Mutational analysis of a minibinder against a DNA-entry nuclease

The target is the DNA-entry nuclease of Bacillales.

Target sequence: MVLLGCAVVMWLRGDLPVYREADAAVTLVFPKERYPQTAAHIADAIAHGESPICTLDRDRAEEHRKASLKGVPVKSGYDRDEWPMAMCAEGGAGADIAYIKPADNRGAGSWIANQLENYPDGTRVRIVVK

Starting binder sequence: MKFEIKEITYDNEEALKVLLEYLDTFDNLNEIKDGKPFSFDAYVQTEEGKEYSIHIKIIRKGDLLYMNVKIKDEKGKIYFFNVIAEIQ

This is the structural model for those sequences.
Amino acid sequence: MVLLGCAVVMWLRGDLPVYREADAAVTLVFPKERYPQTAAHIADAIAHGESPICTLDRDRAEEHRKASLKGVPVKSGYDRDEWPMAMCAEGGAGADIAYIKPADNRGAGSWIANQLENYPDGTRVRIVVK
Amino acid sequence: MKFEIKEITYDNEEALKVLLEYLDTFDNLNEIKDGKPFSFDAYVQTEEGKEYSIHIKIIRKGDLLYMNVKIKDEKGKIYFFNVIAEIQ
């Protein structure tokens, strides 16, 4: 896999580039007023120590979702929102889970995907809620 | 912002209901860029608690959206849809 080249190995081992918040390649400003429930979840999760960085990893999203939602019950009328997101390398087991109304959660999810469509997997995205 | 489905092919009524309910929650389809394929995954649950994964590929041409949709149920069975929708 091209993703397993020297650059990926260097990232995993902390060589170059160094993993700092200032080193994200992309900043995505998430619209709080448009998706207020998802925005509150993101902000709360980050405040409690979850990553504000999403390293895109779309091929493993199902794996991450299965791990993150294990043992979290379905609640009628709500979606189980994950932070970090399932599409992120940082997602999966241990992700923060919140119950969000479907229109907010699904609108937010498709909005994020649309904003990030041009970036390949491996891109580091910093999420800022405003 | 809403859309009108102009054509849809499907092979399962329950999966169709899942897709239609999911699409009804979108407020950002008019923001998809013209001509570029756009894909994403979603995970949804019905009121009865059934879970589905949804993979959507969309190509926008003007006010028309051409969607190829794959929905997978809990047993791994996959349902395919081709949708043509018009942005209102």
């Amino acid at each position: 896999m091209v993703l397993l080249g020297c650059a990926v190995v260097m990232w995993l081992r902390g060589d170059l580039p160094v993993y700092r918040e200032a080193d994200a390649a992309v900043t995505l400003v998430f619209p709080k007023e448009r998706y207020p429930q998802t925005a509150a979840h993101i902000a709360d999760a980050i405040a409690h120590g979850e990553s504000p960085i999403c390293t895109l990893d779309r091929d493993r999203a199902e794996e991450h979702r299965k791990a993150s939602l294990k043992g979290v019950p379905v609640k009628s009328g709500y979606d189980r929102d994950e932070w970090p997101m399932a599409m992120c390398a940082e997602g999966g087991a241990g992700a923060d889970i919140a119950y969000i109304k479907p229109a907010d959660n699904r609108g937010a999810g498709s909005w994020i995907a649309n904003q990030l469509e041009n970036y390949p997997d491996g891109t580091r995205v910093r999420i800022v809620v405003k | 912002m809403k859309f009108e489905i102009k054509e849809i092919t499907y092979d399962n009524e329950e999966a169709l209901k899942v897709l239609l309910e999911y699409l009804d929650t979108f407020d950002n389809l008019n923001e998809i860029k013209d001509g570029k394929p756009f894909s994403f995954d979603a995970y949804v649950q019905t009121e009865e608690g059934k879970e589905y994964s949804i993979h959507i590929k969309i190509i926008r041409k003007g006010d028309l959206l051409y969607m190829n949709v794959k929905i997978k149920d809990e047993k791994g069975k996959i349902y395919f849809f081709n949708v043509i929708a018009e942005i209102q």

All structures and binding effects described here are computed predictions, and none has been measured.

1. The first variant introduces I32Y, F40V and V44D into the starting binder, which serves as the initial baseline. Loop residue I32 grazes target N114, while on strand 2, F40 rests against target S110 and A113, and V44 against target R106. The prediction is for worse binding. The variant cannot be placed reliably on the target; lost hydrophobic packing along the strand is a plausible cause, though no mutation is isolated.

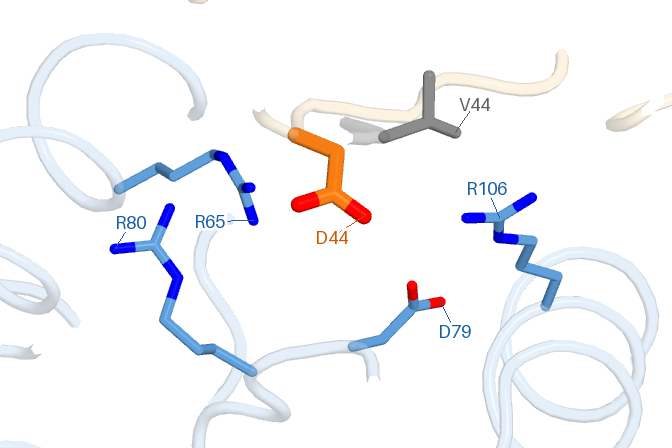
V44D laid onto the baseline pose, with the old side chain in gray, the new in orange, and target R65, D79, R80 and R106 in blue. In every panel, a dashed line is a polar contact in that particular model; some don't hold up in repeat predictions, and the text doesn't count them.

2. F40H changes the ring lying against target S110 and A113, and E51R reverses a strand 3 charge paired with target R80. If both were made, binding would probably be compromised. No dependable complex emerges. Histidine may be too polar for this patch, and arginine may repel target R80.

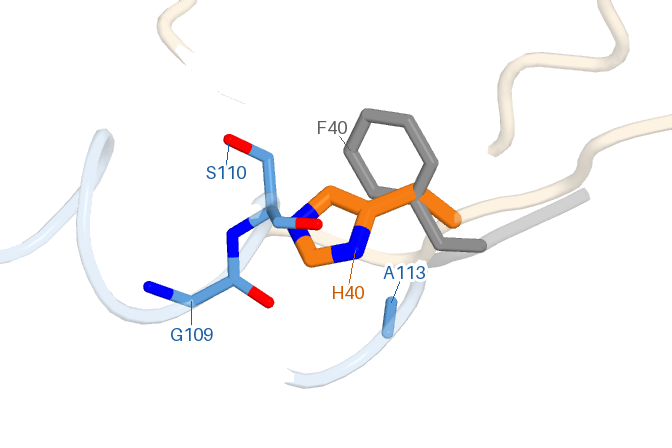
F40H laid onto the baseline pose, beside target G109, S110 and A113.

3. Q45Y replaces a strand 2 glutamine that contacts target V74 and hydrogen-bonds to target R80 and the Y78 backbone; G49V replaces a strand 3 glycine that skims V74. Carrying both, the binder is probably no different in strength from the baseline, which is kept. Y45 hydrogen-bonds to target R65 and R80, and both new residues meet V74. Binder E51 switches from target R80 to R65, and binder K72 loses its salt bridge to target E62, so gains and losses may cancel.

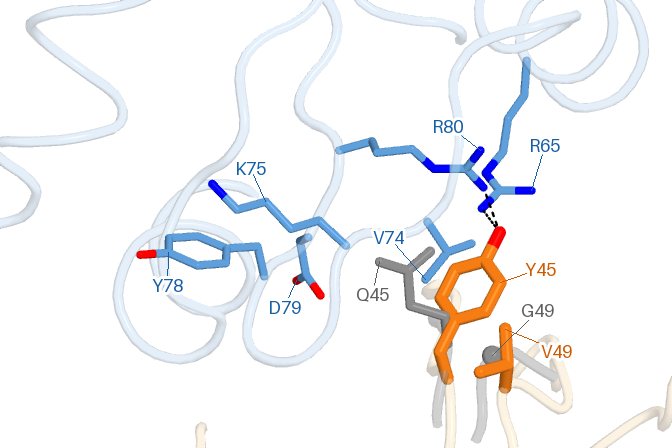
Q45Y and G49V with target R65, V74, Y78 and R80.

4. Y22D removes a helix 1 ring that lies against target R106. As far as predicted binding goes, the mutation is detrimental. The resulting pose is uncertain. Although aspartate could in principle pair with arginine, its charge seems a poor substitute for the ring's packing here.

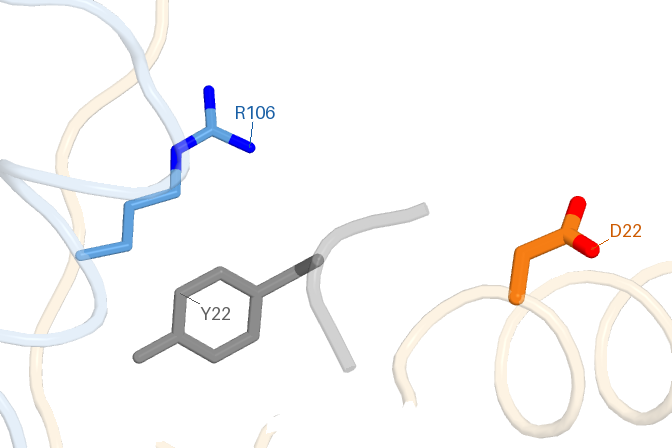
Y22D superimposed on the baseline pose, near target R106.

5. F26D puts an acid in place of a loop phenylalanine packed against target S110. The computed verdict is worse binding. No trustworthy pose is found, perhaps because the loop needs a hydrophobic side chain to settle against the target helix.

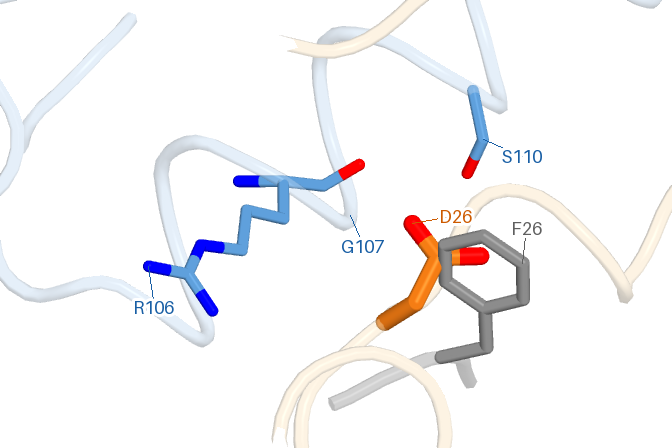
F26D laid onto the baseline pose, with target R106, G107 and S110.

6. T25Q, F40N and E47S alter three sites: helix 1 against target A103 and R106, strand 2 against target S110 and A113, and a loop hydrogen-bonded to target S76. With these mutations, binding would probably be weakened. The binder's placement is unresolved. This is another setback involving F40, which suggests that its ring matters, although it has never changed alone.

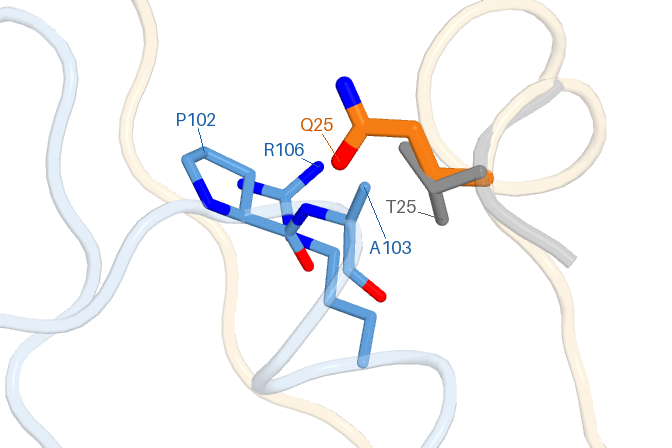
T25Q superimposed on the baseline pose, beside target P102, A103 and R106.

7. E47S alone shortens the loop glutamate that hydrogen-bonds to target S76. The variant probably binds about as well as the baseline, and is not adopted. Its pose is unreliable, so the result only tentatively suggests that E47 is dispensable and that T25Q or F40N caused the preceding loss.

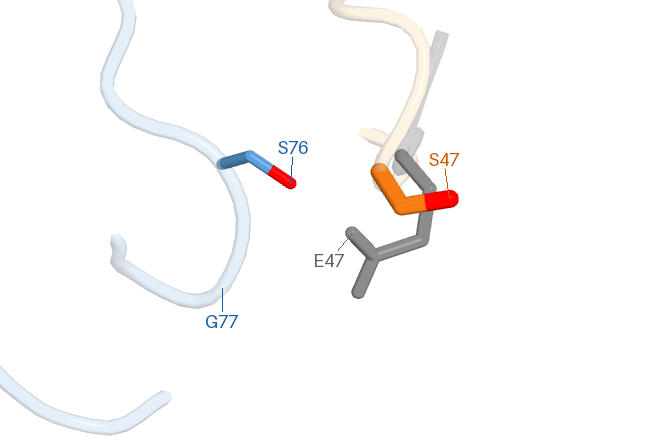
E47S beside target S76 and G77.

8. Y43W enlarges a strand 2 aromatic residue that leans on target R65. For binding, the mutation is predicted to be beneficial, and it enters the baseline. W43 keeps that contact and reaches target A61 and E62, while binder N28 gains packing against target W111. The broader indole probably covers more of the helix bearing R65.

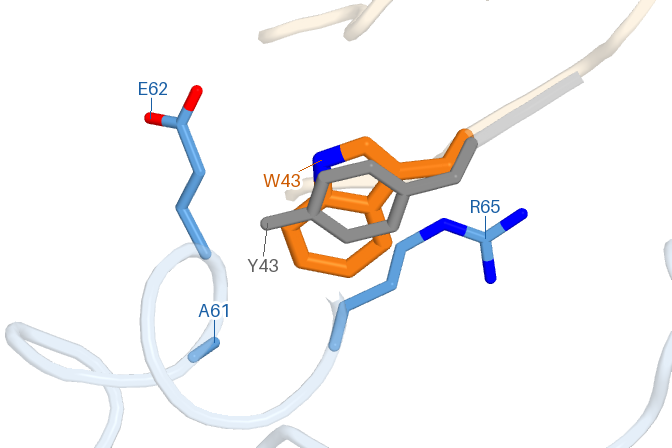
Y43W with target A61, E62 and R65.

9. N28D, Q45L and G49Y are combined. Loop residue N28 hydrogen-bonds to target S110 and the G107 backbone and packs against S110 and W111; Q45 contacts target V74 and the Y78 backbone; G49 has no persistent partner. The prediction is weaker binding. Without a credible pose the cause is open, but neither aspartate nor leucine can donate hydrogen bonds as the original amides can.

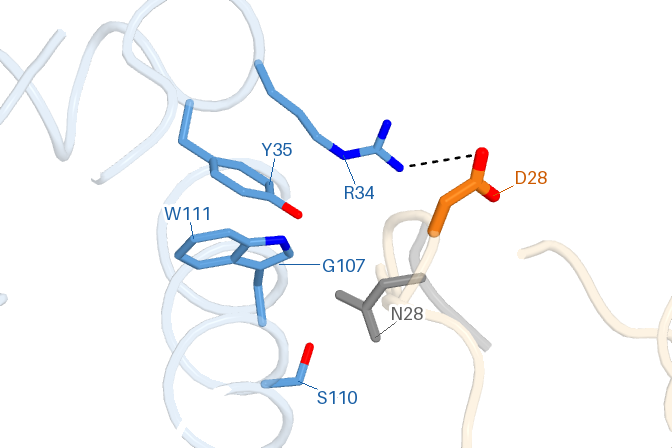
N28D among target R34, Y35, G107, S110 and W111.

10. V44I and Q45D alter neighbours on strand 2, the first touching target R106, the second target V74 and the Y78 backbone. If both were made, binding would probably be greatly improved, and this variant becomes the baseline. I44 stays against R106. D45 retains V74, forms salt bridges with target R65 and R80, and makes hydrogen bonds involving backbone atoms with target D79, R80 and R106. Pairing with the arginines plausibly outweighs the nearby negative charge of D79, although I44 may also contribute.

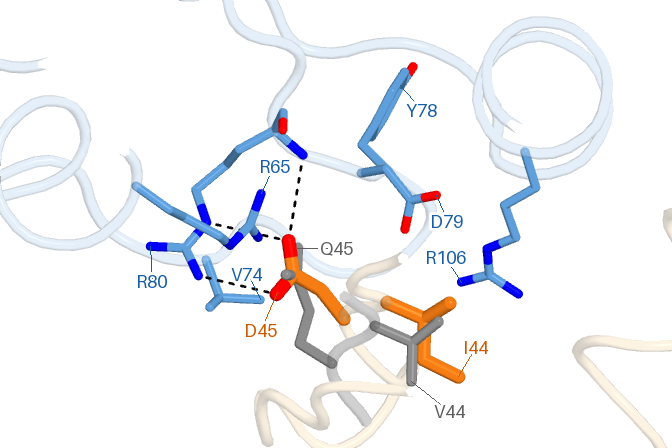
Q45D and V44I with target R65, V74, D79, R80 and R106.

11. T25W enlarges the threonine against target A103 and R106, while D45V removes the carboxylate between target R65 and R80. Carrying both, the binder is probably weaker than the baseline. W25 keeps the same partners, but V45 retains only target V74, making the lost salt bridges and hydrogen bonds the likelier explanation.

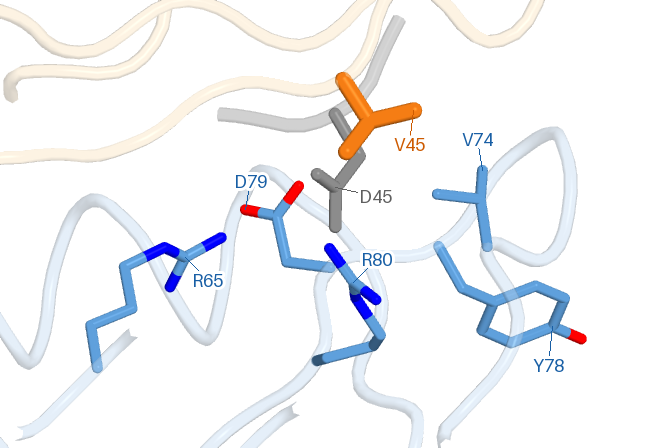
D45V with target R65, V74, D79 and R80.

12. F3L, P37S and F38L come together. F3, on strand 1, has no stable target contact; on strand 2, P37 brushes target E117 and F38 covers target A113, N114 and E117. The combination is predicted to benefit binding and is carried forward. The new residues keep the same contacts, while binder N28 and S39 gain hydrogen bonds to target Y35 and E117, respectively, and W43 reaches target A86. Other contacts lapse, including binder K36 with target N118. The strand may sit differently, but no single mutation can be credited.

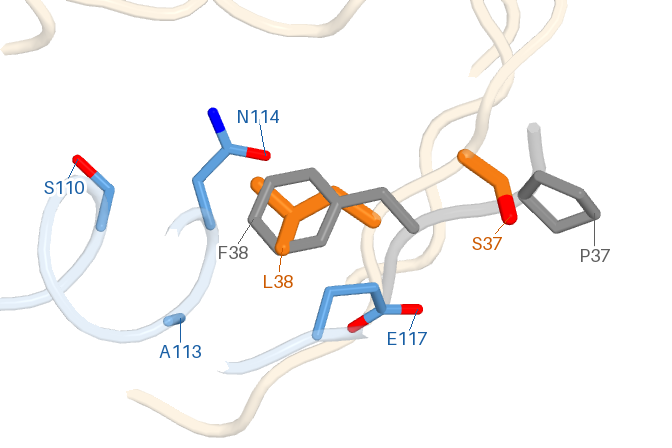
F38L and P37S with target S110, A113, N114 and E117.

13. E31D shortens a loop residue with a salt bridge to target R34 and a backbone hydrogen bond to target N114; I32L reshapes its neighbour, in marginal contact with N114. The computed outcome is worse binding. All these interactions persist, so the contacts do not explain the result.

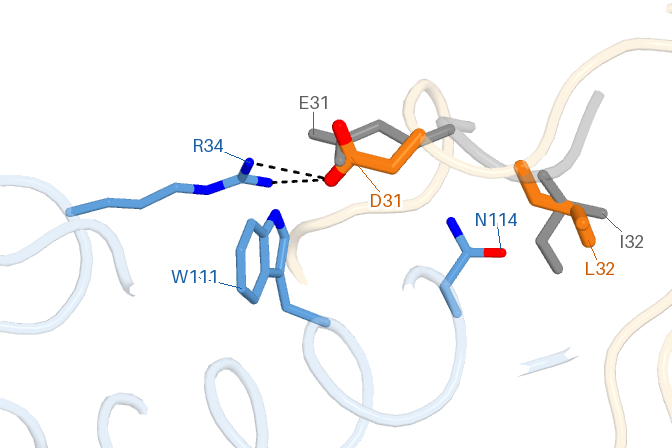
E31D and I32L with target R34, W111 and N114.

14. D45N neutralizes the partner of target R65 and R80, and K72V removes a strand 4 lysine paired with target E62. With both in place, binding would probably suffer. N45 touches target V74 and the Y78 backbone, but the salt bridges at both positions vanish. Since asparagine resembles aspartate in size, charge appears important, though either mutation could be responsible.

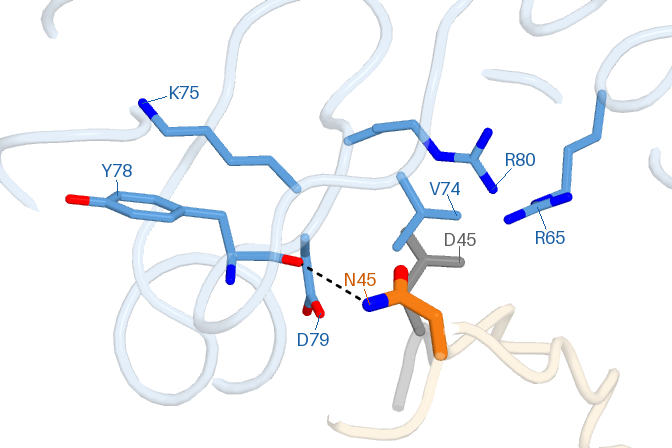
D45N with target R65, V74, Y78 and R80.

15. Y22N, D41I and H55K replace, respectively, the ring against target R106, a strand 2 acid at the fringe of target R58 and A61, and a strand 3 histidine without a regular partner. This variant is probably a stronger binder than the baseline, and replaces it. N22 hydrogen-bonds to R106, I41 packs against target E62, and K55 forms a salt bridge with E62. Binder T25 gains a backbone hydrogen bond to target G107, while binder D27 and E31 lose theirs to the target. Removing an acid and adding a base near E62 plausibly helps; N22 may be useful or merely tolerated.

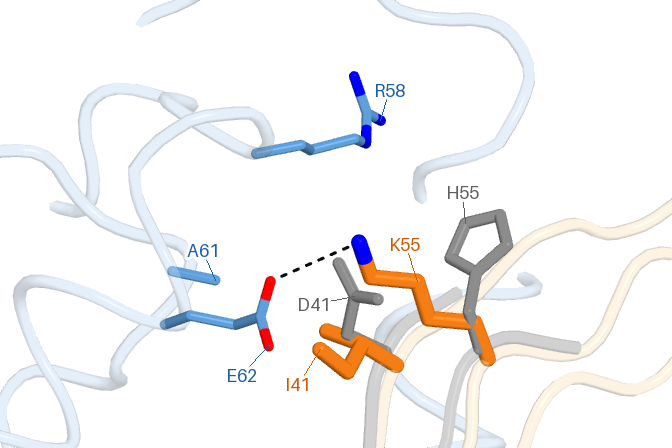
D41I and H55K with target R58, A61 and E62.

16. M1G, at the binder's amino terminus, accompanies A15K and L16A in helix 1; none of the original residues consistently touches the target. The effect on predicted binding is severely detrimental. No convincing complex is obtained. Contacts offer no explanation, but the mutations may disturb the fold that supports the interface.

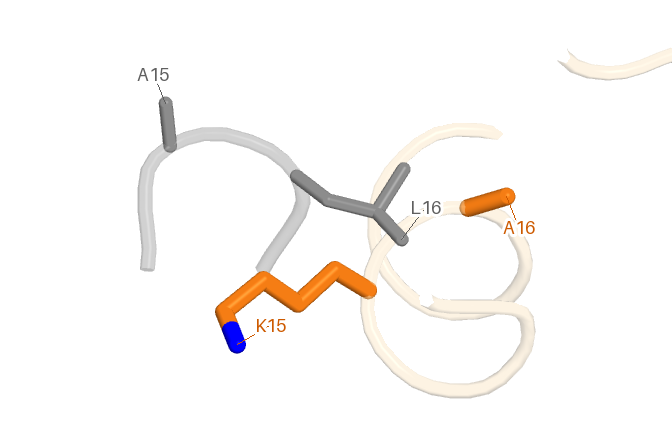
A15K and L16A laid onto the baseline pose, with no target residue near enough to draw.

17. E31D alone shortens the acid paired with target R34. The prediction is poorer binding. The salt bridge survives and binder T25 gains a hydrogen bond to target R106, so no lost contact accounts for the decline. Glutamate's longer reach may allow better geometry, which would also fit variant 13.

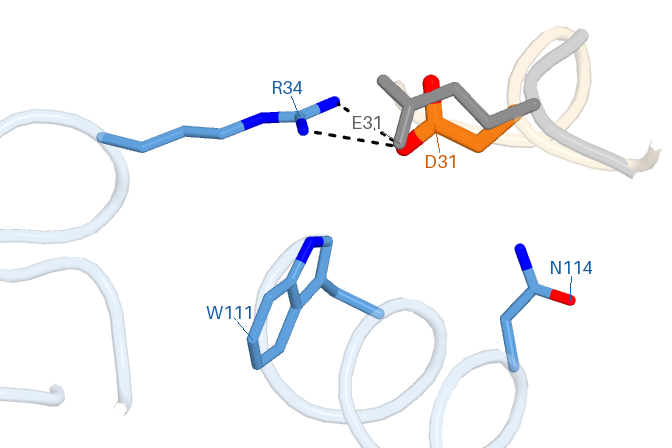
E31D with target R34, W111 and N114.

18. E31D and I32L, facing target R34 and N114, are joined by K50D, at a strand 3 position with no lasting target contact. If all three were made, binding would probably be heavily compromised. The mutated positions keep their contact pattern; binder F26 loses target S110, and T25 again bonds to target R106. The charge reversal may compound the cost of E31D indirectly, but it is not isolated.

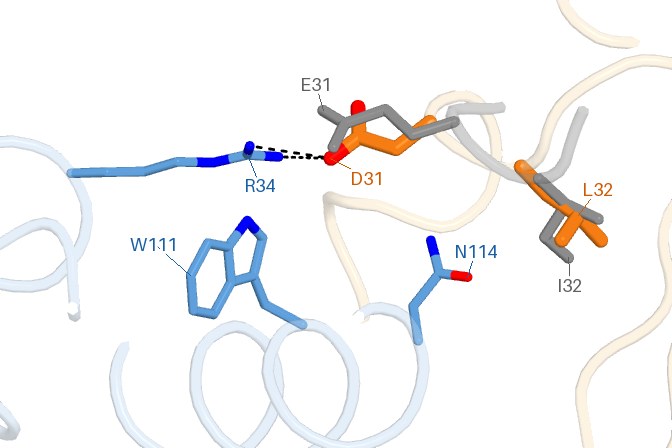
E31D and I32L beside target R34, W111 and N114.

19. K77N replaces a strand 5 lysine that makes no sustained contact with the target. Carrying it, the binder is probably as strong as the baseline, which is retained. N77 likewise finds no partner, consistent with a position outside the interface.

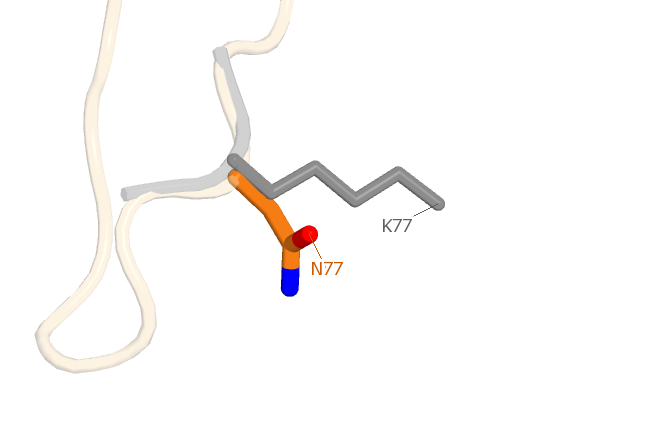
K77N, with no target residue near enough to draw.

The best design combines variants 8, 10, 12 and 15, carrying F3L, Y22N, P37S, F38L, D41I, Y43W, V44I, Q45D and H55K. It is predicted to bind far better than the starting design, with a confidently modelled interface.

Final binder sequence: MKLEIKEITYDNEEALKVLLENLDTFDNLNEIKDGKSLSFIAWIDTEEGKEYSIKIKIIRKGDLLYMNVKIKDEKGKIYFFNVIAEIQ

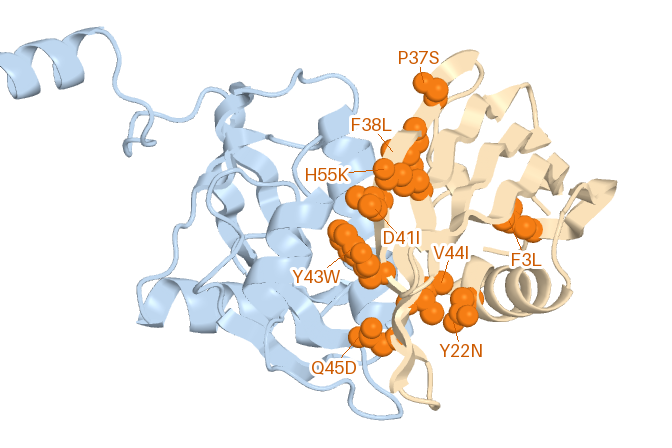
The whole final complex, with the target in pale blue, the binder in pale orange, and side chains that differ from the start as orange spheres.

The predictions favor a binder whose strand 2 matches the changing chemistry of the target surface. Tryptophan at 43, covering target A61, E62 and R65, is the only gain traced to a single mutation. The largest step pairs aspartate at 45, between target R65 and R80, with isoleucine at 44 against target R106. Near target S110, A113 and N114, the favored side chains are hydrophobic, with phenylalanine at 40 and leucine sufficient at 38. Target E62 is met by isoleucine at 41 and lysines at 55 and 72, while binder E51 offers further negative charge to target R65 and R80.

Helix 1 and the following loop supply the rest. Binder N22, T25 and F26 surround target R106, N28 hydrogen-bonds around target S110, and D27 and E31 pair with target R34. The predictions argue against aspartate at binder positions 22, 26 and 31, each tested alone. Combined mutations suggest also avoiding a neutral residue in place of D45, smaller or more polar residues at 40, and drastic changes at 15 and 16, even though those helix positions make no regular contact with the target.